The starting design is a 67-residue helical minibinder that lays its first and third helices against a mostly helical patch on an N-acetyltransferase domain-containing protein from Alkanindiges. Every structure and binding outcome here is computed, and none comes from an experiment.

Target sequence: MPIVDLRHYPYYLPLLAQWHFAEWAYLHPGCSIGMLEQDMQKYLQPDFLPSMFIMLDQQQLLGSSSIVANDLATRPQLSPWLANVYVHSSYRGQGMGRQLVQFAMQQAKAAGVKRLYLFTADQQAFYHSMGWQSLDHEIIEGTEQTIMCLDFD

Starting binder: MKKDLSPEEKEIVLKAFVQILHLLLDNRDKLTKEEVKDILEAFKKFAGEFMKHYIEMFLRFWDKANQ

Computed backbone of the complex, before any changes:
Amino acid sequence: MPIVDLRHYPYYLPLLAQWHFAEWAYLHPGCSIGMLEQDMQKYLQPDFLPSMFIMLDQQQLLGSSSIVANDLATRPQLSPWLANVYVHSSYRGQGMGRQLVQFAMQQAKAAGVKRLYLFTADQQAFYHSMGWQSLDHEIIEGTEQTIMCLDFD
Amino acid sequence: MKKDLSPEEKEIVLKAFVQILHLLLDNRDKLTKEEVKDILEAFKKFAGEFMKHYIEMFLRFWDKANQ
């Protein structure tokens, strides 16, 4: 199943925004889907950072991953980040999340990234299995998050 | 529409929208922009006014895709 850059298929943006909003709106009180869609316009610009990647199966949107400059406001010195890893509930449990993460890692490496970050509340073992290491912890909106990193050689 | 669509109903509409867009792009050499606009306006009338912004975004993409 191909993973492609949202820049070349921007008409998927509304559907992807609806999926992201349903998944993460509770972490962003006061954020509307319109505000999310406006923010997502950044992925349509030509610069690699940020980039949004989408998985397609014969035009069907399955999921996403992204590389972004900033993802945690308390850690502005950490950049870039793997973020927005999502697989629609109808397609979960089939290894697509791993493929989306691995694709984003490959794109970041090809773009010259030396260290990539993420934070996760409960997927530490998943990312550890792909070579990520725990770096730090932080409480975000009442939930403990693990900050992890991956070094490219 | 008398009421706002549920999240599930909006998802169905947006999936249908994407399929229509692929059909238009696959046939872009046979269609004018005005024909594309007419088709998408018919879809908006059926699906609801919330589609207006998404159609405008696609029409900007249409211009770039045909250059």
């Amino acid at each position: 199943m191909p993973i492609v850059d949202l820049r070349h298929y921007p008409y998927y943006l509304p559907l992807l925004a609806q999926w992201h909003f349903a998944e993460w709106a509770y972490l962003h009180p006061g954020c509307s889907i319109g505000m999310l869609e406006q923010d997502m316009q950044k992925y349509l610009q030509p610069d690699f950072l940020p980039s949004m990647f989408i998985m397609l199966d014969q035009q069907q949107l399955l999921g996403s991953s992204s590389i972004v400059a900033n993802d945690l406001a308390t850690r502005p010195q950490l950049s870039p980040w793997l973020a927005n890893v999502y697989v629609h509930s109808s397609y979960r449990g089939q290894g697509m999340g791993r493929q989306l993460v691995q694709f984003a890692m490959q794109q970041a490496k090809a773009a010259g990234v030396k260290r990539l970050y993420l934070f996760t509340a409960d997927q530490q073992a998943f990312y550890h299995s792909m070579g990520w290491q725990s770096l730090d912890h932080e409480i975000i909106e009442g939930t403990e998050q693990t900050i992890m990193c991956l070094d490219f050689d | 529409m008398k009421k706002d669509l549920s999240p599930e109903e909006k998802e169905i509409v947006l999936k249908a929208f994407v399929q229509i867009l692929h059909l238009l792009l696959d046939n872009r050499d046979k269609l004018t922009k005005e024909e594309v606009k007419d088709i998408l306006e018919a879809f908006k009338k059926f699906a609801g006014e919330f589609m207006k912004h998404y159609i405008e975004m696609f029409l900007r993409f249409w211009d770039k895709a045909n250059q």

Along the binder's helix 1, Leu14, Lys15, Val18, Leu21, His22 and Leu25 cover the target's Tyr11, Tyr12, Pro14 and Leu15, while binder Glu11 hydrogen-bonds to target Trp19 and His88. From helix 3, Tyr54, Met57 and Phe61 meet the target's Pro10, Tyr11, Pro14 and Glu37. Each round makes replacements in the incumbent, the best binder so far, and is judged against it.

Round 1 tries Lys10→Gln + Leu25→Phe + Tyr54→Phe, and predicted affinity is lower. In the incumbent, Lys10 grazes target Gln18, Leu25 rests on target Tyr11, and Tyr54 hydrogen-bonds to target Glu37. Phenylalanine lacks the hydroxyl for that bond, but the variant has no reliable pose and the loss cannot be assigned to one replacement.

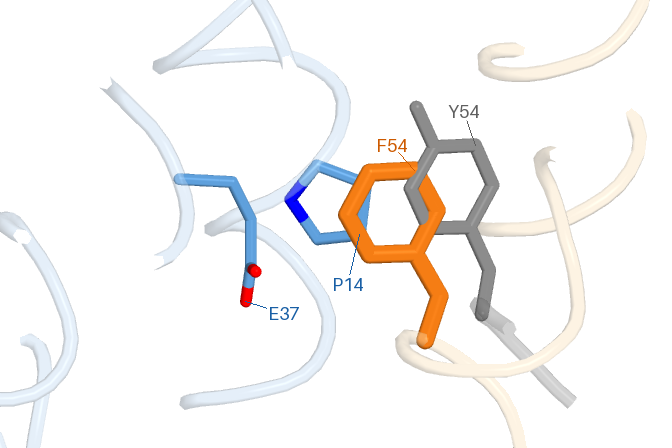
Tyr54→Phe beside target Pro14 and Glu37, with the old side chain gray, the new one orange and target residues blue. Each close-up shows one of several predicted models, with close polar atoms joined by dashes; only those that persist from model to model count as bonds in the text.

With Leu14→Lys in round 2, the binder is predicted to bind much more weakly. The leucine lies against target Pro14 and Leu15. No dependable pose emerges for lysine, whose charge is probably costly to bury on this nonpolar surface.

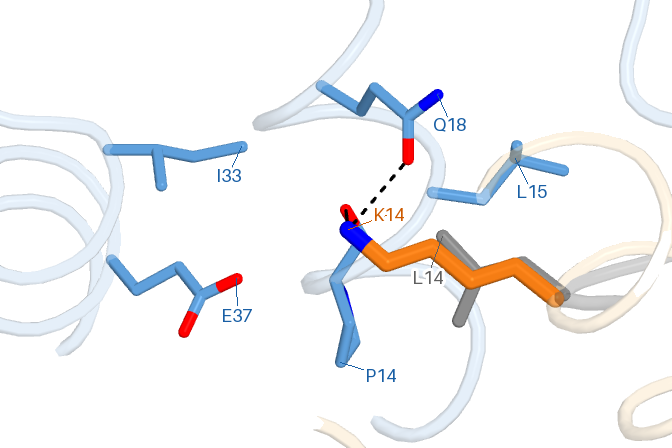
Leu14→Lys among target Pro14, Leu15, Gln18, Ile33 and Glu37.

Round 3 makes Val18→Ile, and predicted affinity is much higher. Valine touches target Tyr12, whereas isoleucine also reaches target Leu15. The extra carbon plausibly fills a hydrophobic gap while keeping valine's branched shape. Nearby, binder Glu11 gains packing on target Leu15, and binder His22 stops packing on target Tyr12. Ile18 is carried forward.

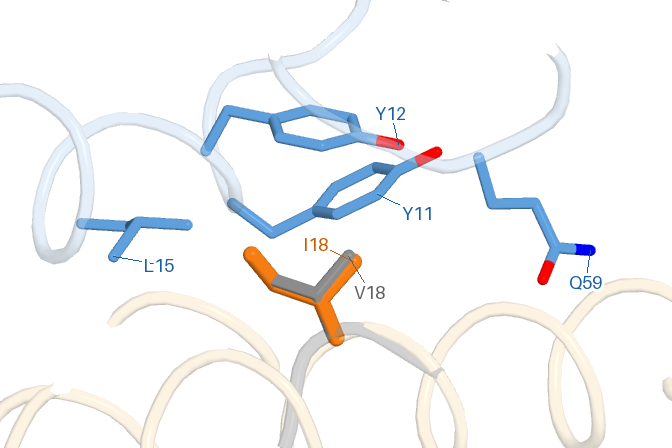
Val18→Ile with target Tyr11, Tyr12, Leu15 and Gln59.

Met57→Gln, in round 4, leaves predicted affinity about the same. Methionine lies on target Pro14, while glutamine only brushes target Gln41, which suggests that the methionine contact adds little. The incumbent keeps Met57.

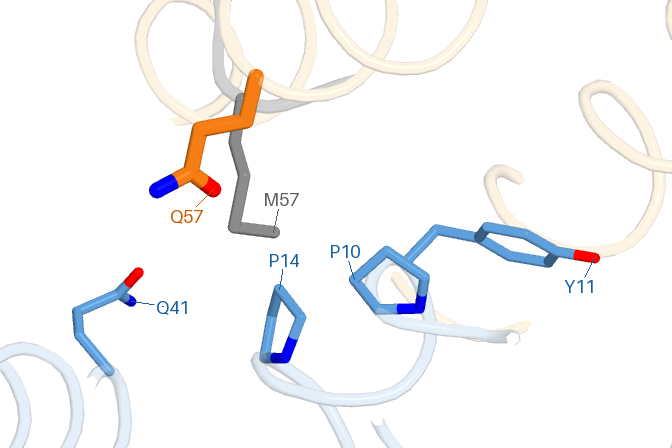
Met57→Gln near target Pro10, Tyr11, Pro14 and Gln41.

Round 5 combines Tyr54→Ile + Phe58→Tyr + Phe61→Tyr, for a much lower predicted affinity. The ring that spans target Pro14 and Glu37 is gone, and hydroxyls are added to the phenylalanines that meet target Pro10 and Tyr11. Any of these could disturb helix 3's fit, and the pose is too uncertain to say which.

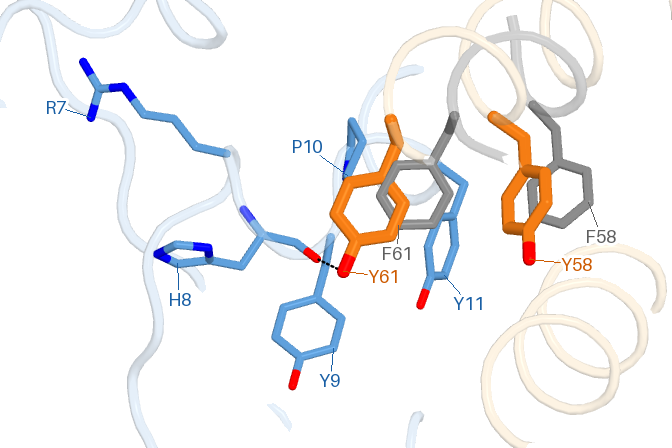
Phe58→Tyr and Phe61→Tyr alongside target Arg7, His8, Pro10 and Tyr11.

The Leu21→Phe variant of round 6 is predicted to bind more weakly. Both side chains touch target Tyr11, and the variant even adds contacts from binder Ile18 to that tyrosine and from binder Phe61 to target His8. The contacts do not explain the loss, though the larger ring may crowd the site.

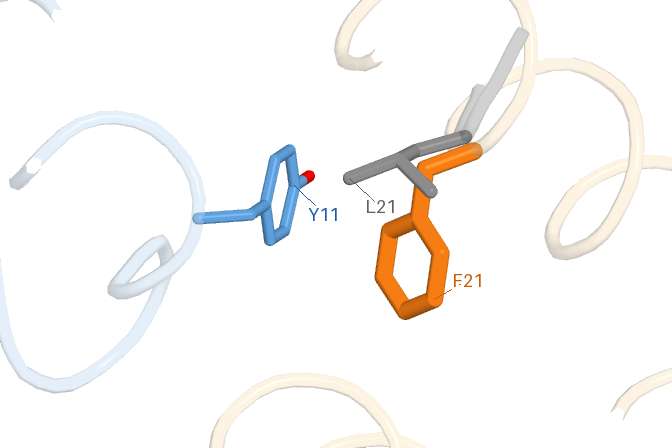
Leu21→Phe next to target Tyr11.

In round 7, Lys15→Gln lowers predicted affinity. Glutamine leans on target Leu15 just as lysine does, so the contacts offer no clear cause. Lysine's longer hydrocarbon stem or its positive charge may matter.

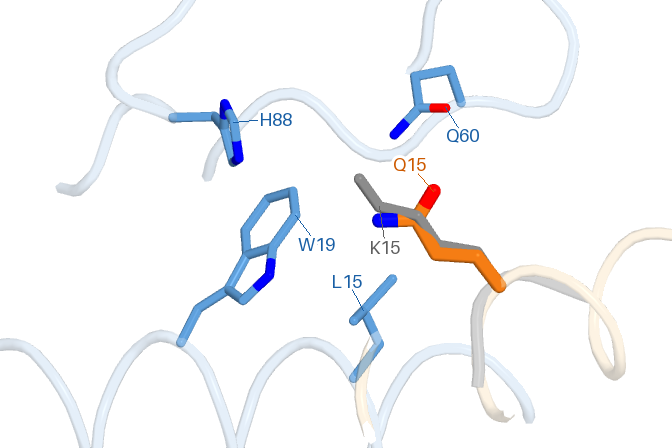
Lys15→Gln with target Leu15, Trp19, Gln60 and His88.

Round 8 tests Leu14→Ile, and the binder is predicted to bind far more weakly. Isoleucine still meets target Pro14 and Leu15 and adds target Gln18, while binder Ile18 picks up target Tyr11. Touching more residues need not mean fitting better: isoleucine branches closer to the backbone, and this spot seems to prefer leucine's shape.

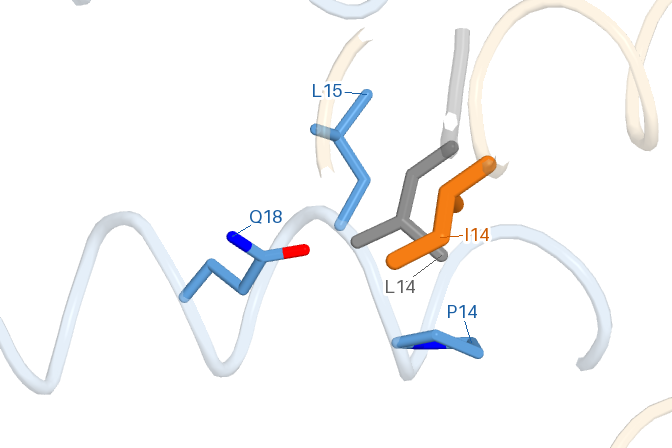
Leu14→Ile against target Pro14, Leu15 and Gln18.

Predicted affinity is higher with Leu21→Ala, the replacement in round 9. Alanine still touches target Tyr11, and binder Phe17 and Ile18 now join it there. Binder Phe61 gains target His8, while binder Glu11 loses packing on target Trp19. Given the result with phenylalanine, a small residue here probably lets the helix settle around the tyrosine. Ala21 joins Ile18 in the incumbent.

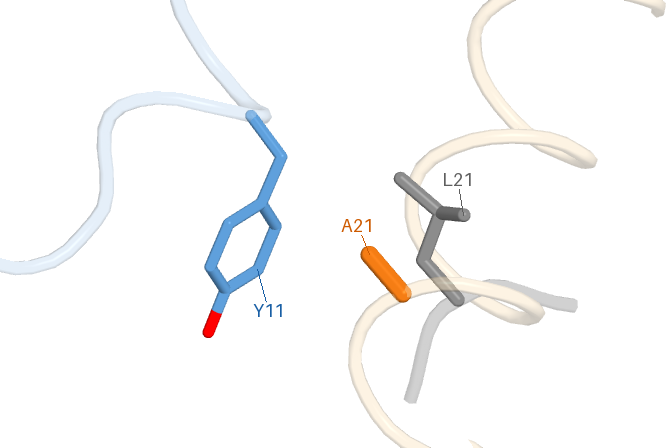
Leu21→Ala next to target Tyr11.

Round 10 brings Leu25→Tyr + Phe58→Trp + Phe61→Gln, and predicted affinity is far lower. Two side chains that touch target Tyr11 grow bulkier, and the ring lying on target His8 and Pro10 gives way to an amide. Crowding and lost nonpolar packing are both possible, but no trustworthy pose is available to separate them.

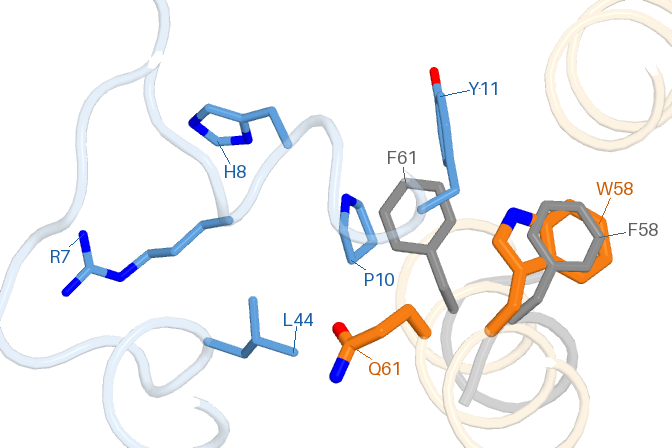
Phe58→Trp and Phe61→Gln near target Arg7, His8, Pro10, Tyr11 and Leu44.

After Lys15→Ser in round 11, the binder is predicted to bind more weakly. Serine scarcely reaches target Leu15, although binder Glu11 recovers its packing on target Trp19. Since glutamine keeps the leucine contact and also falls short, reach alone seems not to explain the preference for lysine.

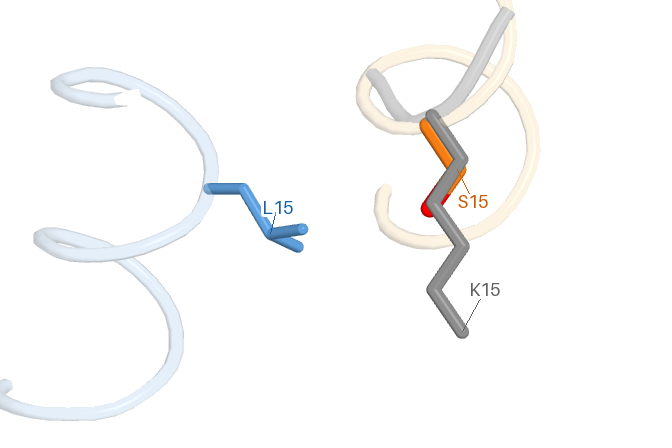
Lys15→Ser beside target Leu15.

Round 12 makes Phe61→Leu, and predicted affinity is much lower. Phenylalanine covers target His8 and Pro10, whereas leucine meets target Pro10 and Tyr11. Binder Phe58 loses target Tyr11 and binder Met57 loses target Leu13, and a new hydrogen bond from binder His22 to target Tyr11 does not compensate. The broad ring appears to seat helix 3 in a way that leucine cannot.

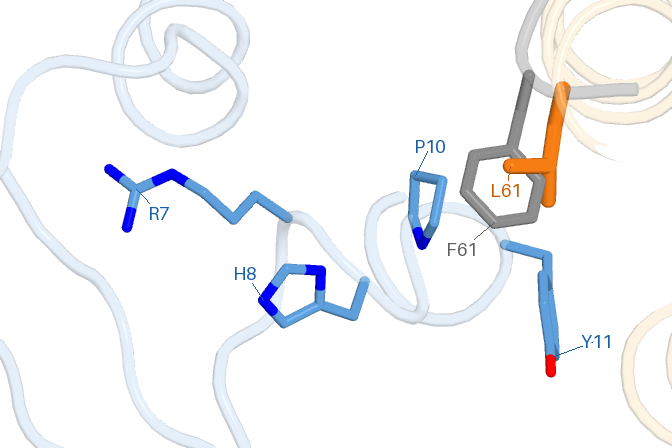
Phe61→Leu with target Arg7, His8, Pro10 and Tyr11.

The round 13 variant, Ile18→Leu + Leu25→Arg + Tyr54→Arg, is predicted to bind far more weakly. It reshapes the side chain nestled among target Tyr11, Tyr12 and Leu15 and puts charges at two packing positions. Arginine at 54 could in principle pair with target Glu37, but no convincing pose forms, and the individual effects remain unknown.

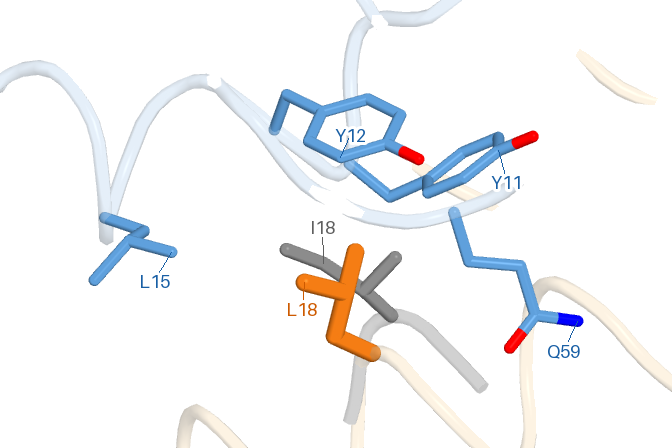
Ile18→Leu among target Tyr11, Tyr12, Leu15 and Gln59.

Round 14 tries Tyr54→Asn alone, and predicted affinity is much lower. Tyrosine both covers target Pro14 and hydrogen-bonds to target Glu37. Asparagine can donate a hydrogen bond but is probably too short to do both jobs, and the variant cannot be placed reliably.

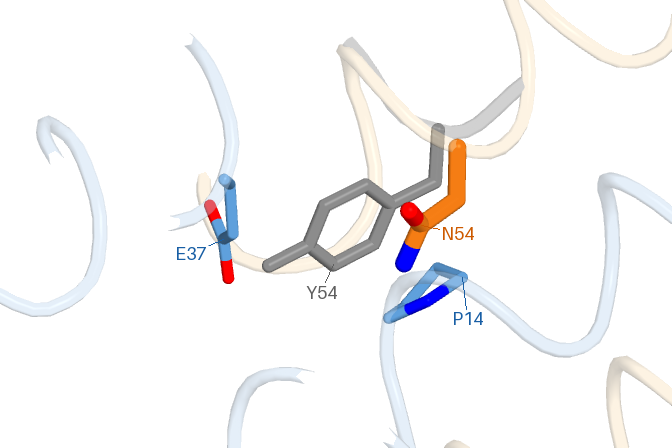
Tyr54→Asn laid onto the earlier design's pose, beside target Pro14 and Glu37.

With Lys10→Arg + His22→Asn + Ala65→Val, round 15 is predicted to bind more tightly. Where lysine grazes target Gln18, arginine packs against it, hydrogen-bonds to it and forms a salt bridge with target Glu37. Asn22 keeps histidine's contacts with target Tyr11, Tyr12 and Gln59 and adds a hydrogen bond to target Tyr11. Position 65 makes no lasting target contact either way. Elsewhere, binder Glu11 regains packing on target Trp19, and binder Met57 loses target Leu13. The new polar bonds are a likely source of the gain, though no replacement is isolated. All three are carried forward.

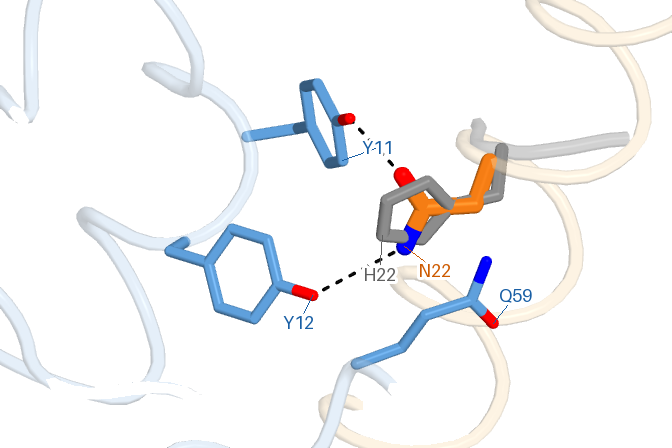
His22→Asn with target Tyr11, Tyr12 and Gln59.

Round 16 tests Leu25→Gln, with essentially no change in predicted affinity. Leucine touches target Tyr11 and glutamine finds no stable partner, so this contact at the edge of the interface appears dispensable. Leu25 stays in the incumbent.

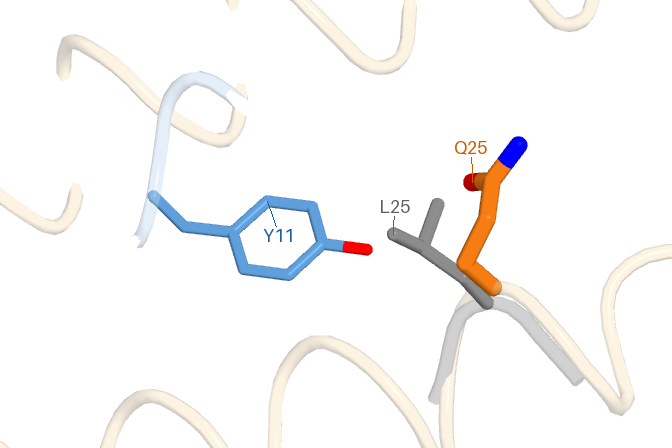
Leu25→Gln near target Tyr11.

For Glu11→Ser + Leu14→Ile + Tyr54→Phe in round 17, predicted affinity is lower. Serine gives up glutamate's packing on target Leu15 and Trp19 and its hydrogen bond to the latter, and merely skims target Gln18. Ile14 again reaches target Gln18, which now loses its hydrogen bonds to binder Arg10 and the backbone of binder Pro7. Phe54 preserves the packing on target Pro14 and Glu37 but not the hydrogen bond. Ile14 is a suspect after round 8, yet all three may contribute.

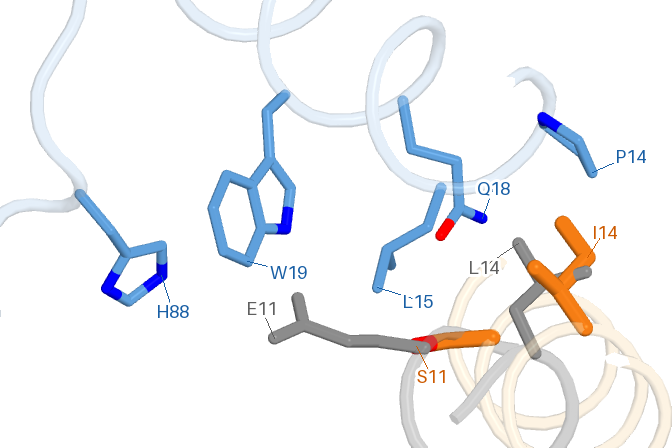
Leu14→Ile and Glu11→Ser with target Pro14, Leu15, Gln18, Trp19 and His88.

Round 18 makes Met57→Ile, and the binder is predicted to bind more weakly. The side chain's contact shifts from target Pro14 to Pro10. Glutamine also leaves that first proline, at no evident cost, so the trouble more likely lies in isoleucine's stiff, branched shape.

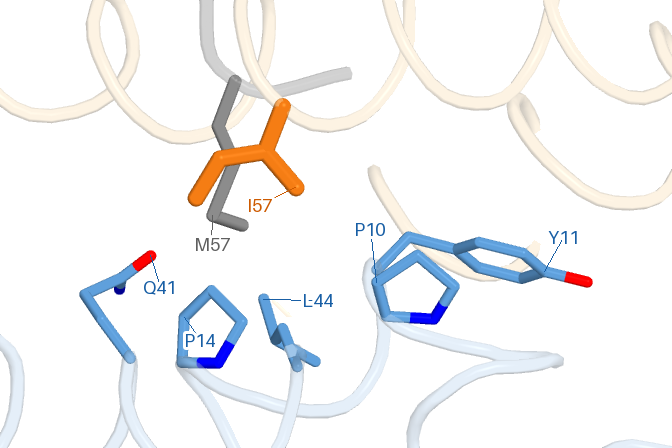
Met57→Ile near target Pro10, Tyr11, Pro14, Gln41 and Leu44.

Tyr54→Glu, in round 19, gives a far lower predicted affinity. It removes the ring from target Pro14 and swaps the hydrogen-bond donor facing target Glu37 for a like charge. With no credible pose, repulsion is only an inference, and the asparagine result suggests that losing tyrosine is costly even without it.

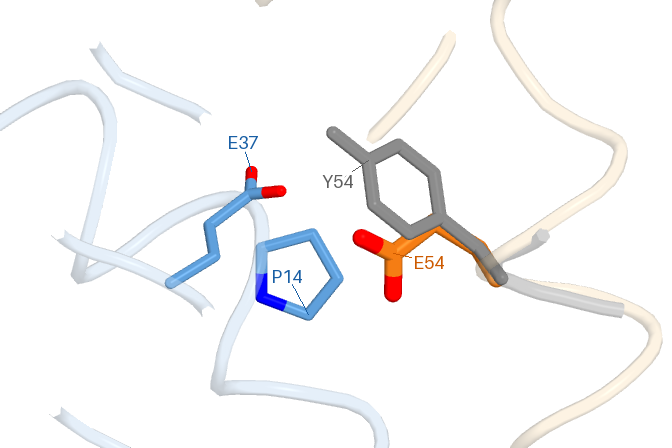
Tyr54→Glu laid onto the earlier design's pose, beside target Pro14 and Glu37.

The best design overall is the round 15 incumbent, which carries Lys10→Arg + Val18→Ile + Leu21→Ala + His22→Asn + Ala65→Val. It is predicted to bind much more tightly than the starting design, and its interface is modelled with confidence.

Final binder: MKKDLSPEEREIVLKAFIQIANLLLDNRDKLTKEEVKDILEAFKKFAGEFMKHYIEMFLRFWDKVNQ

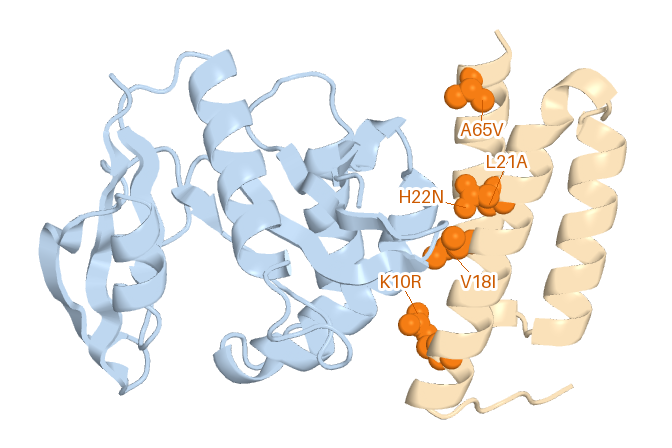
The whole final complex, with the target pale blue, the binder pale orange and side chains that differ from the start as orange spheres.

On this target, the predictions favor a closely fitted nonpolar core over its Pro10, Tyr11, Tyr12, Pro14 and Leu15. From the binder's helix 1, that means leucine at 14, isoleucine at 18 and a small residue such as alanine at 21, with Phe17 alongside. From helix 3, they favor an aromatic ring at 61 and tyrosine at 54, which can cover the target's Pro14 while bonding to its Glu37. Binder Phe58 also touches target Tyr11, but is never varied alone.

Around that core, the predictions favor keeping binder Lys15. Binder Arg10, Glu11 and Asn22 supply the polar links to target Gln18, Glu37, Trp19 and the two tyrosines, though their support comes only from combined replacements. Binder positions 25 and 57 each accept glutamine with little predicted change. The choices to avoid in the binder are lysine or isoleucine at 14, a bulky ring at 21, a short polar or acidic residue at 54, isoleucine at 57 and leucine at 61. In these models, the right shape at each position counts for more than added bulk or additional contacts.